How does an antibody hold a surface that mixes positive and negative charges with a few greasy patches? Every polar group it buries gives up water and needs a new partner, while the hydrocarbon in between has to fit by shape. That is the problem posed by our target, a TRASH domain-containing protein from unclassified Desulfobacteraceae, where the site spans short helices and strands.

Here is the target sequence: MIFLKLLFFGTAFFFGYRIVKPWLSKHISIHISNGNKEEIEDVMVKDPCCETYFPKRDGVYAHIRGQDFYFCSKECRDKYLETLK

And here is the starting antibody Fv: VH: EVQLVESGGALVQPGRSLRLSCAASGFTFSDYWMHWVRQAPGKGLEWVSGIKRSGRPIGYADSVKGRFTISRDNAKNSLYLQVNSLRAEDTALYYCVKEGIVKVGDYYVSGVMDYWGQGTLVTVSS VL: DIVMTQFPLSLPVTPGEPASISCRSSQSVSSTDVLTTLDWYLQKPGQSPQLLIYLVSNRFSGVPDRFSGSGSGTDFTLKISRVEAEDVGVYYCMQHFSEPTFGQGTRLEIK

Structure prediction before any mutation:
């Protein structure tokens, strides 16, 4: 009875650790290696249509022909897609 | 499986405040824009507010500007709506909504409200 | 704000027959001809809204092929080729070219 409970908790901890560790290590490493969390999370990118720089996390997302793009607006995304006709 | 669970709705008097919460699971919450949409009893859908991945608001419906504040906590996979100075016309079921990515031809684009929670009811009555 | 107007507001239909719901926007819901940001939702009785059609004519995952969408400019249409009992509910169009706005809803009923 007690041995079976210990085995169950051991396996649950192991699988939980394997799932959480990569995610936790990524997030902890980002915080530890950089004293300014905002700079890591607010990477500046250039809109490929209007060339305006803006925070990546504010961007309108599209995936086009195997590449990720971020736009400052839906209008810029639509204009860019039109150029690819 | 995407799950969105709203809470914090209650019966309150006019002029009071509430904080609505939405717990998200089954997706990487920090990668997606999120929305609040409400539905008054027997009425249609009204967009209330949306929020970017950064935590900056997309905007607010005119009916709630200056009274409601949207926020998120990406570490807690949570979306919030602070609802202040409540009025009878704010009585509604408030839905938490995920903005997803969809395929169009050879492209994948964001902007579509693909998953909705069950809603939390706010009733404003004297 | 872009106003979305639906017709009809109430639509009684005999099972097995087609249904058509119209949606008109007060102004264009696209800046180009590439993407038109007009979606359709169904809210079945007692349920949350669910996405049916996105970007005018694209069926969302799991949506039967009896549902189709079309339109351009300011005029859009959702069609159901053969109405089934499970299709009852309120249908909403929504634009998200600007801050999202919904149509008033069209109640589809079995008569």
């Amino acid at each position: 009875m007690i041995f079976l409970k210990l085995l169950f908790f051991g396996t649950a901890f192991f699988f939980g650790y394997r799932i959480v560790k990569p995610w936790l290590s990524k997030h902890i490493s980002i915080h530890i290696s950089n004293g300014n969390k905002e700079e890591i999370e607010d990477v500046m990118v250039k809109d490929p249509c209007c060339e305006t720089y803006f925070p990546k996390r504010d961007g309108v997302y599209a995936h086009i022909r195997g590449q990720d793009f971020y736009f400052c607006s839906k209008e810029c995304r639509d204009k860019y897609l039109e150029t690819l006709k | 499986e995407v799950q969105l669970v709203e809470s914090g709705g209650a019966l309150v008097q006019p002029g009071r405040s509430l904080r609505l919460s939405c717990a998200a699971s089954g997706f990487t919450f920090s990668d997606y824009w999120m929305h609040w949409v409400r539905q008054a009893p027997g009425k249609g859908l009204e967009w209330v507010s949306g929020i970017k991945r950064s935590g900056r608001p997309i905007g607010y419906a005119d009916s709630v500007k200056g009274r409601f504040t949207i926020s998120r906590d990406n570490a807690k996979n949570s979306l919030y709506l602070q609802v202040n100075s409540l009025r009878a016309e704010d009585t509604a079921l408030y839905y938490c909504v995920k903005e997803g990515i969809v395929k169009v031809g050879d492209y994948y684009v964001s902007g579509v409200m693909d998953y909705w929670g069950q809603g939390t009811l706010v009733t404003v009555s004297s | 704000d872009i106003v979305m107007t639906q017709f009809p507001l109430s639509l009684p239909v005999t099972p097995g027959e087609p249904a058509s719901i119209s949606c008109r926007s007060s102004q264009s819901v696209s800046s180009t001809d590439v993407l038109t940001t007009l979606d359709w939702y169904l809210q079945k009785p007692g349920q949350s809204p669910q996405l049916l059609i996105y970007l005018v004519s694209n069926r969302f995952s799991g949506v039967p092929d009896r549902f189709s969408g079309s339109g351009s400019g300011t005029d859009f249409t959702l069609k159901i080729s053969r109405v089934e009992a499970e299709d009852v509910g309120v249908y909403y169009c929504m634009q998200h070219f600007s801050e999202p706005t919904f149509g008033q809803g069209t109640r589809l009923e079995i008569k």

Numbering runs sequentially along each chain. I call every antibody residue heavy or light, so a residue with neither label belongs to the target. All the structures and outcomes are computed predictions, with no affinity measurements behind them. Each round is compared with the working design, the best so far, which to begin with is the starting antibody.

We begin with isoleucine in place of heavy Val109, a CDR-H3 residue that packs against the target's Arg77. The bottom line is that predicted binding is about the same, so we keep valine. Isoleucine rests on the same arginine, and its extra carbon seems to be simply tolerated. Elsewhere, light Asp33 gains a salt bridge to Lys85 but also nears the like-charged Glu82, effects that may cancel.

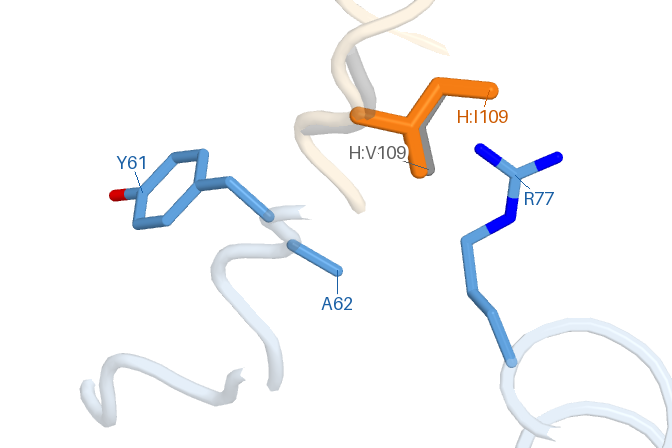
Isoleucine in place of heavy Val109 near Tyr61, Ala62 and Arg77, with the old side chain gray, the new one orange and the target's residues blue. In every panel, a dashed line is a polar contact in that particular model; the text counts only contacts that most of the models share.

Round two puts glutamine in place of heavy Ser54, valine in place of heavy Tyr108 and leucine in place of light Phe97. The serine touches Arg57 and hydrogen-bonds to Asp58, the tyrosine lies against His63 and pairs backbones with it, and the phenylalanine only grazes Lys74. With these in place, the antibody is predicted to bind far worse. The model cannot place it reliably, so there are no new contacts to read. Glutamine may be too long for the serine's bond, and valine offers His63 less surface.

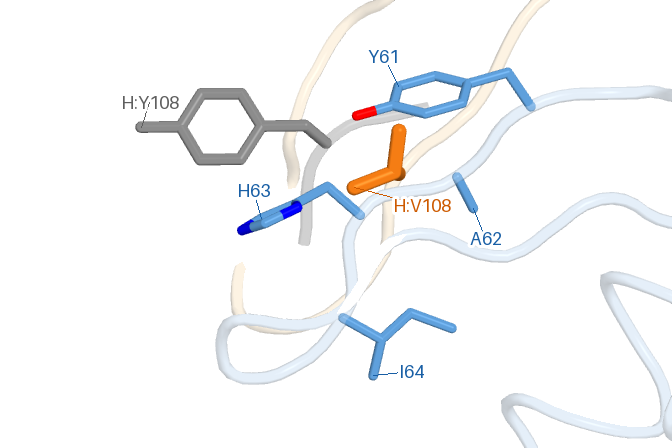
Valine in place of heavy Tyr108, overlaid on the working design's pose near Tyr61, Ala62, His63 and Ile64.

Next come leucine in place of heavy Arg56, phenylalanine in place of heavy Ile101 and isoleucine in place of heavy Tyr108. The arginine forms a salt bridge with Asp58, the old isoleucine packs on Tyr61, and the tyrosine covers His63. Compared with the working design, this produces much looser predicted binding, with no dependable pose. Leucine cannot make a salt bridge and His63 again loses its aromatic neighbor, though we cannot apportion the blame.

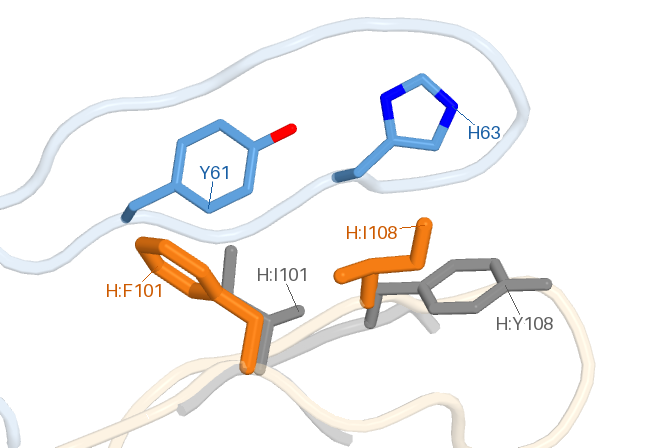
Isoleucine in place of heavy Tyr108 and phenylalanine in place of heavy Ile101, with His63 and Tyr61.

Now consider tryptophan in place of heavy Arg53, in CDR-H2. This arginine hydrogen-bonds to the backbone of Lys56 and Gly59, and it both packs against Arg57 and pairs backbones with it. The result is poorer predicted binding and an uncertain pose. Because the replacement comes alone, we can assign the loss to it. Arginine carries several hydrogen-bond donors on a flexible arm, and a rigid ring with one donor probably cannot serve both backbone carbonyls.

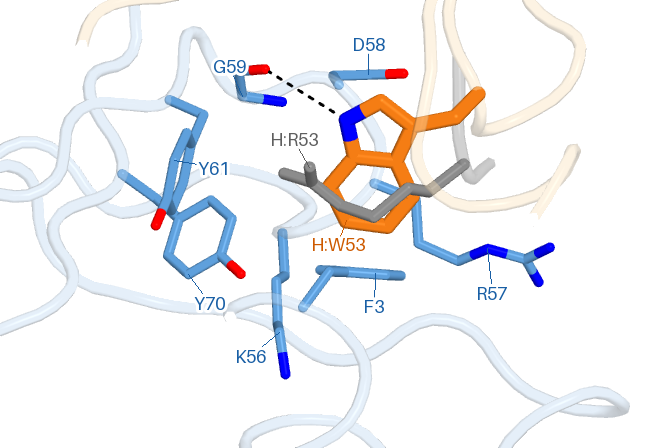
Tryptophan in place of heavy Arg53, beside Lys56, Arg57, Asp58 and Gly59.

Over on the light chain, we try valine in place of light Ser31, tyrosine in place of light Val34 and glutamine in place of light His96. The serine brushes Glu75 and Asp78, the old valine sits on Leu81 and Glu82, and the histidine hydrogen-bonds to Lys74 through both side chain and backbone. So altered, the antibody is expected to bind worse. The new valine packs on Glu75 and Lys79 and the tyrosine on Leu81 and Lys85, but glutamine scarcely reaches Lys74, and heavy Arg53 loses its backbone bond to Arg57. The new packing apparently fails to repay the lost hydrogen bonds.

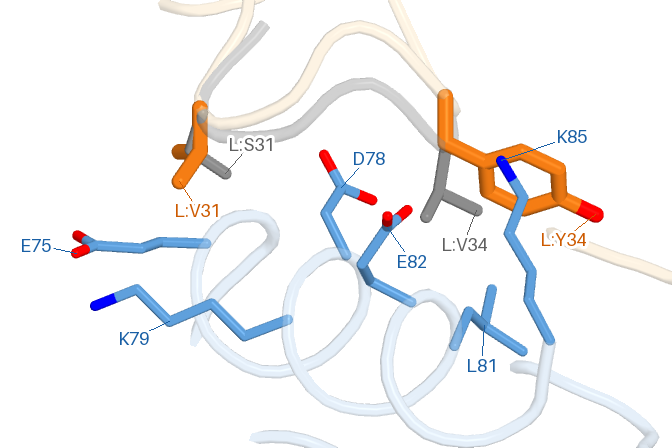
Tyrosine in place of light Val34 and valine in place of light Ser31, with Glu75, Asp78, Lys79, Leu81, Glu82 and Lys85.

Round six brings tyrosine in place of heavy Arg53, phenylalanine in place of heavy Arg56 and isoleucine in place of heavy Tyr107. The arginines hold the stretch from Lys56 to Gly59, while the old tyrosine covers Ile64 and Leu81. Against the working design, modelled binding is far looser, and no pose is trustworthy. Removing two positive charges near Asp58 is a plausible cause, as is shrinking the cover on that hydrophobic pair.

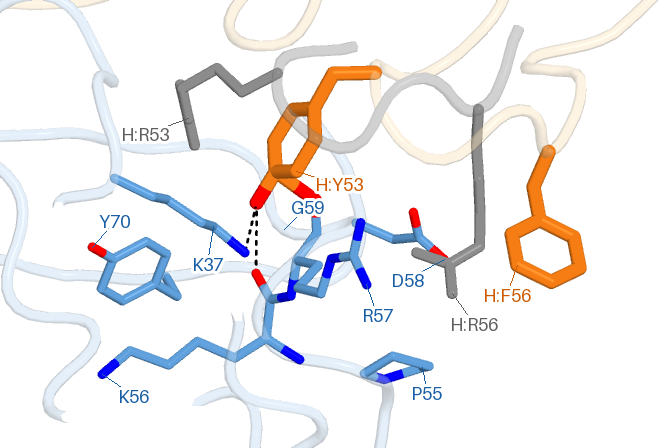
Tyrosine in place of heavy Arg53 and phenylalanine in place of heavy Arg56, around Pro55, Lys56, Arg57, Asp58 and Gly59.

What about glutamine in place of heavy Arg53, valine in place of heavy Ser110 and glycine in place of light Ser31? The arginine binds the backbone around Arg57, the heavy serine hydrogen-bonds to Tyr61's backbone and to Arg77, and the light serine hardly touches Glu75 and Asp78. The prediction is poorer binding, without a settled pose. Glutamine is polar but may lack arginine's reach, and valine has no hydroxyl to offer Tyr61.

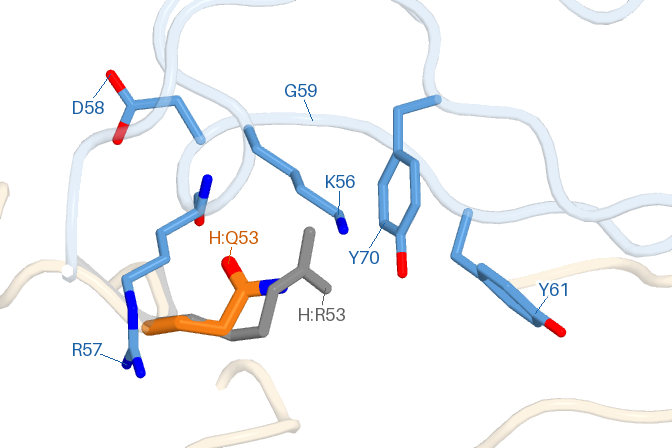
Glutamine in place of heavy Arg53, overlaid on the working design's pose near Lys56, Arg57, Asp58 and Gly59.

Then we have threonine in place of heavy Arg56, Asp58's salt-bridge partner, and glutamate in place of heavy Tyr107, which rests on Ile64 and Leu81. With them comes glycine in place of light Ser31, at the fringe by Glu75 and Asp78. With these three, the antibody is predicted to bind worse, and its position is unclear. A carboxylate against hydrocarbon is likely to be costly, and threonine cannot supply the missing positive charge.

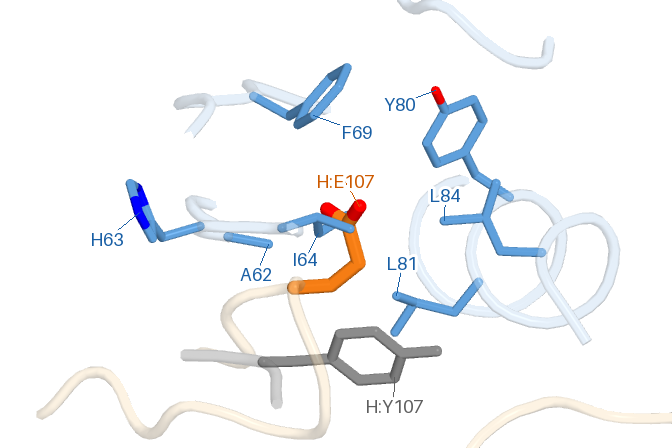
Glutamate in place of heavy Tyr107, overlaid on the working design's pose near Ile64, Tyr80, Leu81 and Leu84.

Round nine has serine in place of heavy Trp33, asparagine in place of heavy Arg53 and valine in place of heavy Tyr107. The old residues touch, respectively, Val60, the stretch around Arg57, and Ile64 with Leu81. The comparison gives much weaker computed binding and no reliable pose. All three side chains get smaller, which probably leaves gaps and unpartnered backbone groups.

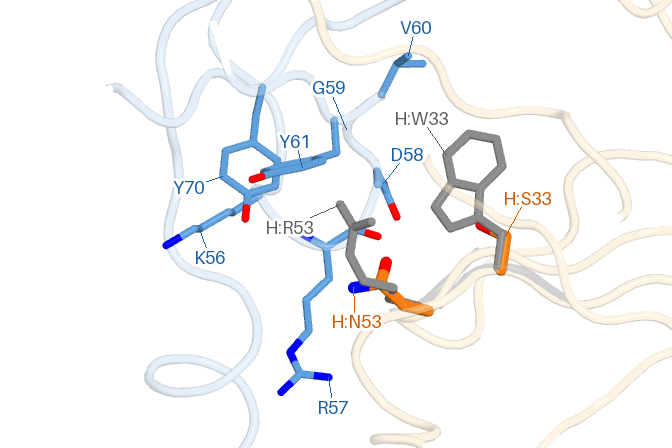
Asparagine in place of heavy Arg53 and serine in place of heavy Trp33, overlaid on the working design's pose along Lys56 to Tyr61.

Now take glutamine in place of heavy Arg53, glutamate in place of heavy Ser54 and methionine in place of heavy Val109. The first two positions contact Arg57 and its neighbors, and the valine leans on Arg77. The bottom line is far poorer predicted binding, with the pose unresolved. Besides losing the arginine, this design puts an acid where serine bonded to Asp58, and the two carboxylates would be expected to repel.

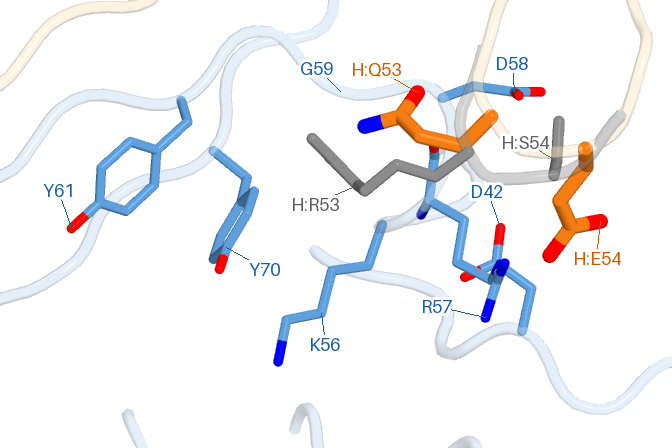
Glutamine in place of heavy Arg53 and glutamate in place of heavy Ser54, with Asp42, Lys56, Arg57, Asp58 and Gly59.

Round eleven puts methionine in place of heavy Ser30, proline in place of heavy Arg53 and aspartate in place of heavy Ser54. The first has no steady target contact, and the other two hydrogen-bond within the Lys56 to Gly59 stretch. Carrying these, the antibody is expected to bind far worse, and the model finds no convincing placement. Proline has no donors and constrains the loop, while aspartate may again set like charges together.

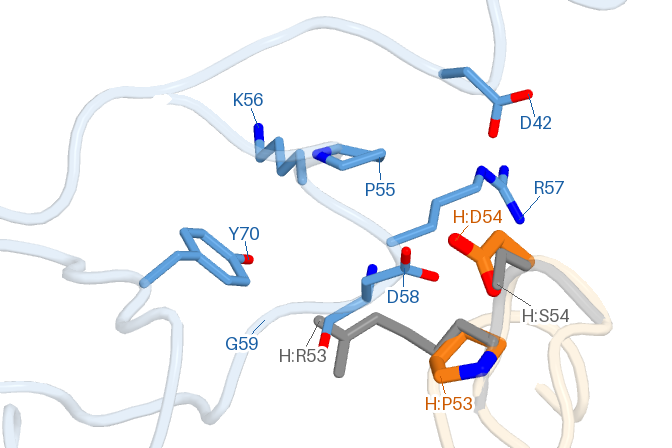
Proline in place of heavy Arg53 and aspartate in place of heavy Ser54, overlaid on the working design's pose near Lys56, Arg57, Asp58 and Gly59.

Next is valine in place of heavy Ile101, which packs on Tyr61. This produces roughly equivalent predicted binding, and the working design is still our starting antibody. Valine keeps the Tyr61 contact, suggesting that isoleucine's extra carbon contributes little.

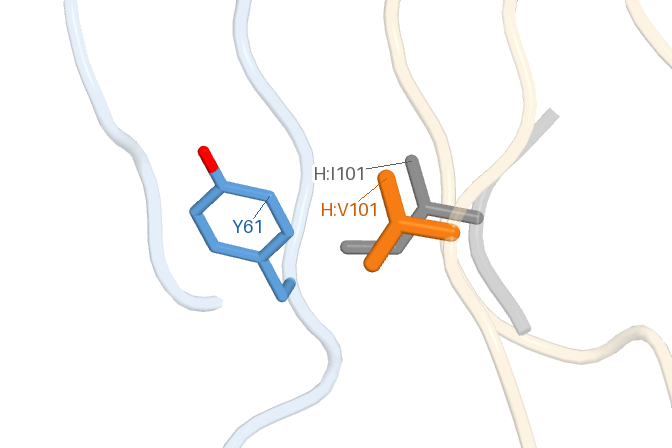
Valine in place of heavy Ile101, beside Tyr61.

We move to asparagine in place of heavy Ser54, tyrosine in place of light Ser31 and arginine in place of light Leu35. The heavy serine bonds to Asp58, the light serine skims Glu75 and Asp78, and the leucine packs on Asp78 and Leu81. The outcome is far poorer predicted binding, with no credible pose. Each side chain grows, so crowding is possible, and arginine brings a charge close to Leu81 and Arg77.

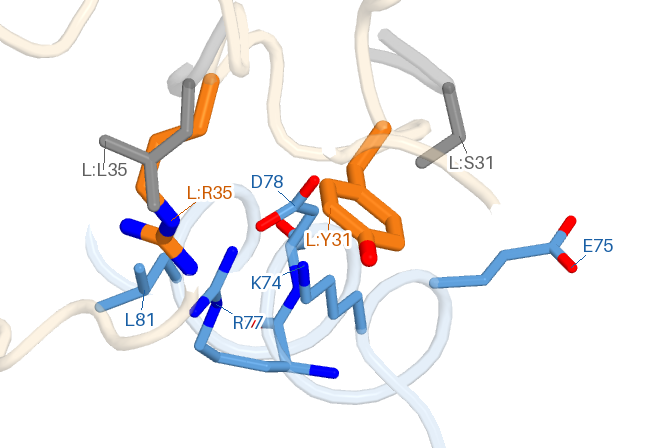
Arginine in place of light Leu35 and tyrosine in place of light Ser31, overlaid on the working design's pose near Glu75, Arg77, Asp78 and Leu81.

Round fourteen combines phenylalanine in place of heavy Trp33, valine in place of heavy Ile101 and isoleucine in place of heavy Val109. The old residues pack on Val60, Tyr61 and Arg77, respectively. With these in place, the antibody is predicted to bind far better, and all three enter the working design. The pose shifts, and phenylalanine packs on Asp58 rather than Val60. The other two keep their partners, while light His96 loses its side-chain bond to Lys74. Perhaps the smaller ring lets the antibody settle more snugly. It is tempting to credit it, since the other replacements are neutral singly, but phenylalanine is never tested alone and the gain may need the combination.

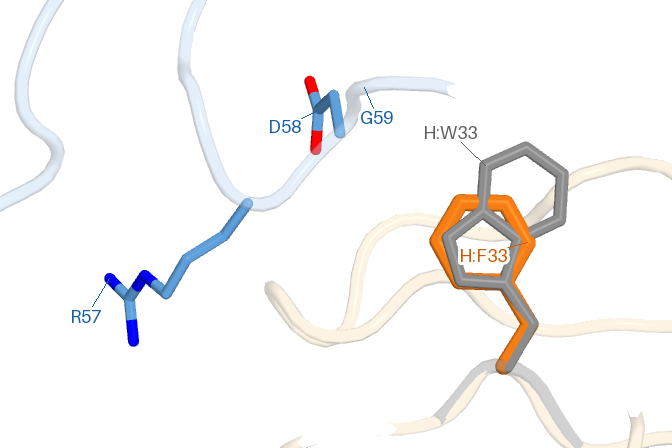
Phenylalanine in place of heavy Trp33 near Arg57, Asp58 and Gly59, with the earlier antibody overlaid on the variant's pose.

On that background, we try tryptophan in place of heavy Asp31, a CDR-H1 residue that only just reaches the target's Ile32. Compared with the working design, this gives far looser predicted binding and an uncertain pose, so aspartate stays. So faint a contact does not explain so large a loss, though a bulky ring may be hard to accommodate here.

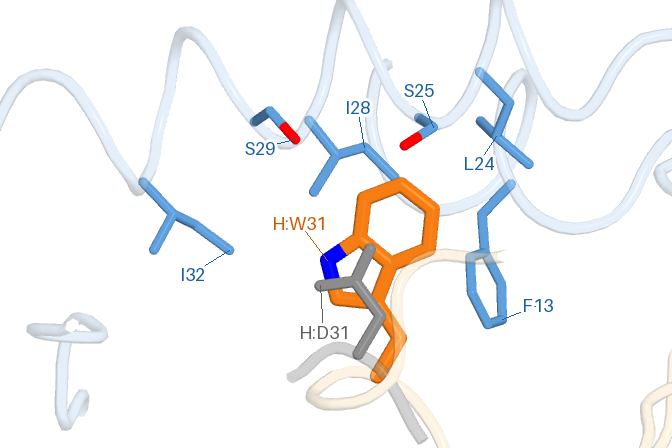
Tryptophan in place of heavy Asp31, with Leu24, Ser25, Ile28, Ser29 and Ile32.

Now for tyrosine in place of light Thr37, a CDR-L1 residue in glancing contact with Arg77. The bottom line is improved predicted binding, and we carry it forward. Tyrosine packs on Lys74 and Asp78 and hydrogen-bonds to Arg77 and Asp78. As the pose shifts, heavy Ser110 gains a hydrogen bond to Arg77, and light Val34 loses contact with Lys85. The ring probably spans a gap that threonine could not, delivering a hydroxyl that can both donate and accept hydrogen bonds.

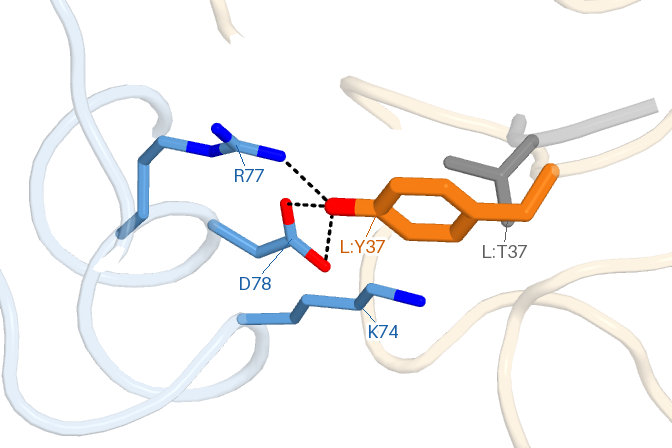
Tyrosine in place of light Thr37, with Lys74, Arg77 and Asp78.

That makes our best design the one with heavy Phe33, heavy Val101, heavy Ile109 and light Tyr37. It is predicted to bind far better than the starting antibody, with a confidently modelled interface.

Here is its sequence: VH: EVQLVESGGALVQPGRSLRLSCAASGFTFSDYFMHWVRQAPGKGLEWVSGIKRSGRPIGYADSVKGRFTISRDNAKNSLYLQVNSLRAEDTALYYCVKEGVVKVGDYYISGVMDYWGQGTLVTVSS VL: DIVMTQFPLSLPVTPGEPASISCRSSQSVSSTDVLTYLDWYLQKPGQSPQLLIYLVSNRFSGVPDRFSGSGSGTDFTLKISRVEAEDVGVYYCMQHFSEPTFGQGTRLEIK

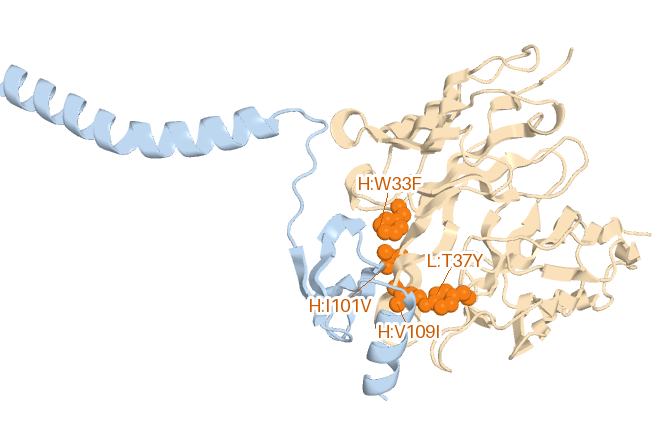
The whole final complex, with the target pale blue, the antibody pale orange and the side chains that differ from the start as orange spheres.

So what does this target want? Along Lys56 to Gly59, the predictions favor hydrogen-bond donors and positive charge: heavy Arg53 for the backbone, and heavy Arg56 and the small hydroxyl of heavy Ser54 for Asp58. Along Tyr61 to His63, they favor backbone pairing by heavy Ser110 and heavy Tyr108, with heavy Tyr107 covering Ile64 and Leu81. Heavy Phe33 on Asp58, heavy Val101 on Tyr61 and heavy Ile109 on Arg77 supply moderately sized hydrophobic packing, and are favored as a set. On the helix, light Val34 and light Leu35 rest on Leu81, while light Tyr37 offers a ring and a hydroxyl to Lys74, Arg77 and Asp78.

The predictions argue against giving up heavy Arg53, where every variant loses ground, and against tryptophan for heavy Asp31. They also disfavor acids next to Asp58, charges against the Leu81 patch, and small side chains for the CDR-H3 tyrosines, although those warnings come from combined replacements and are less certain.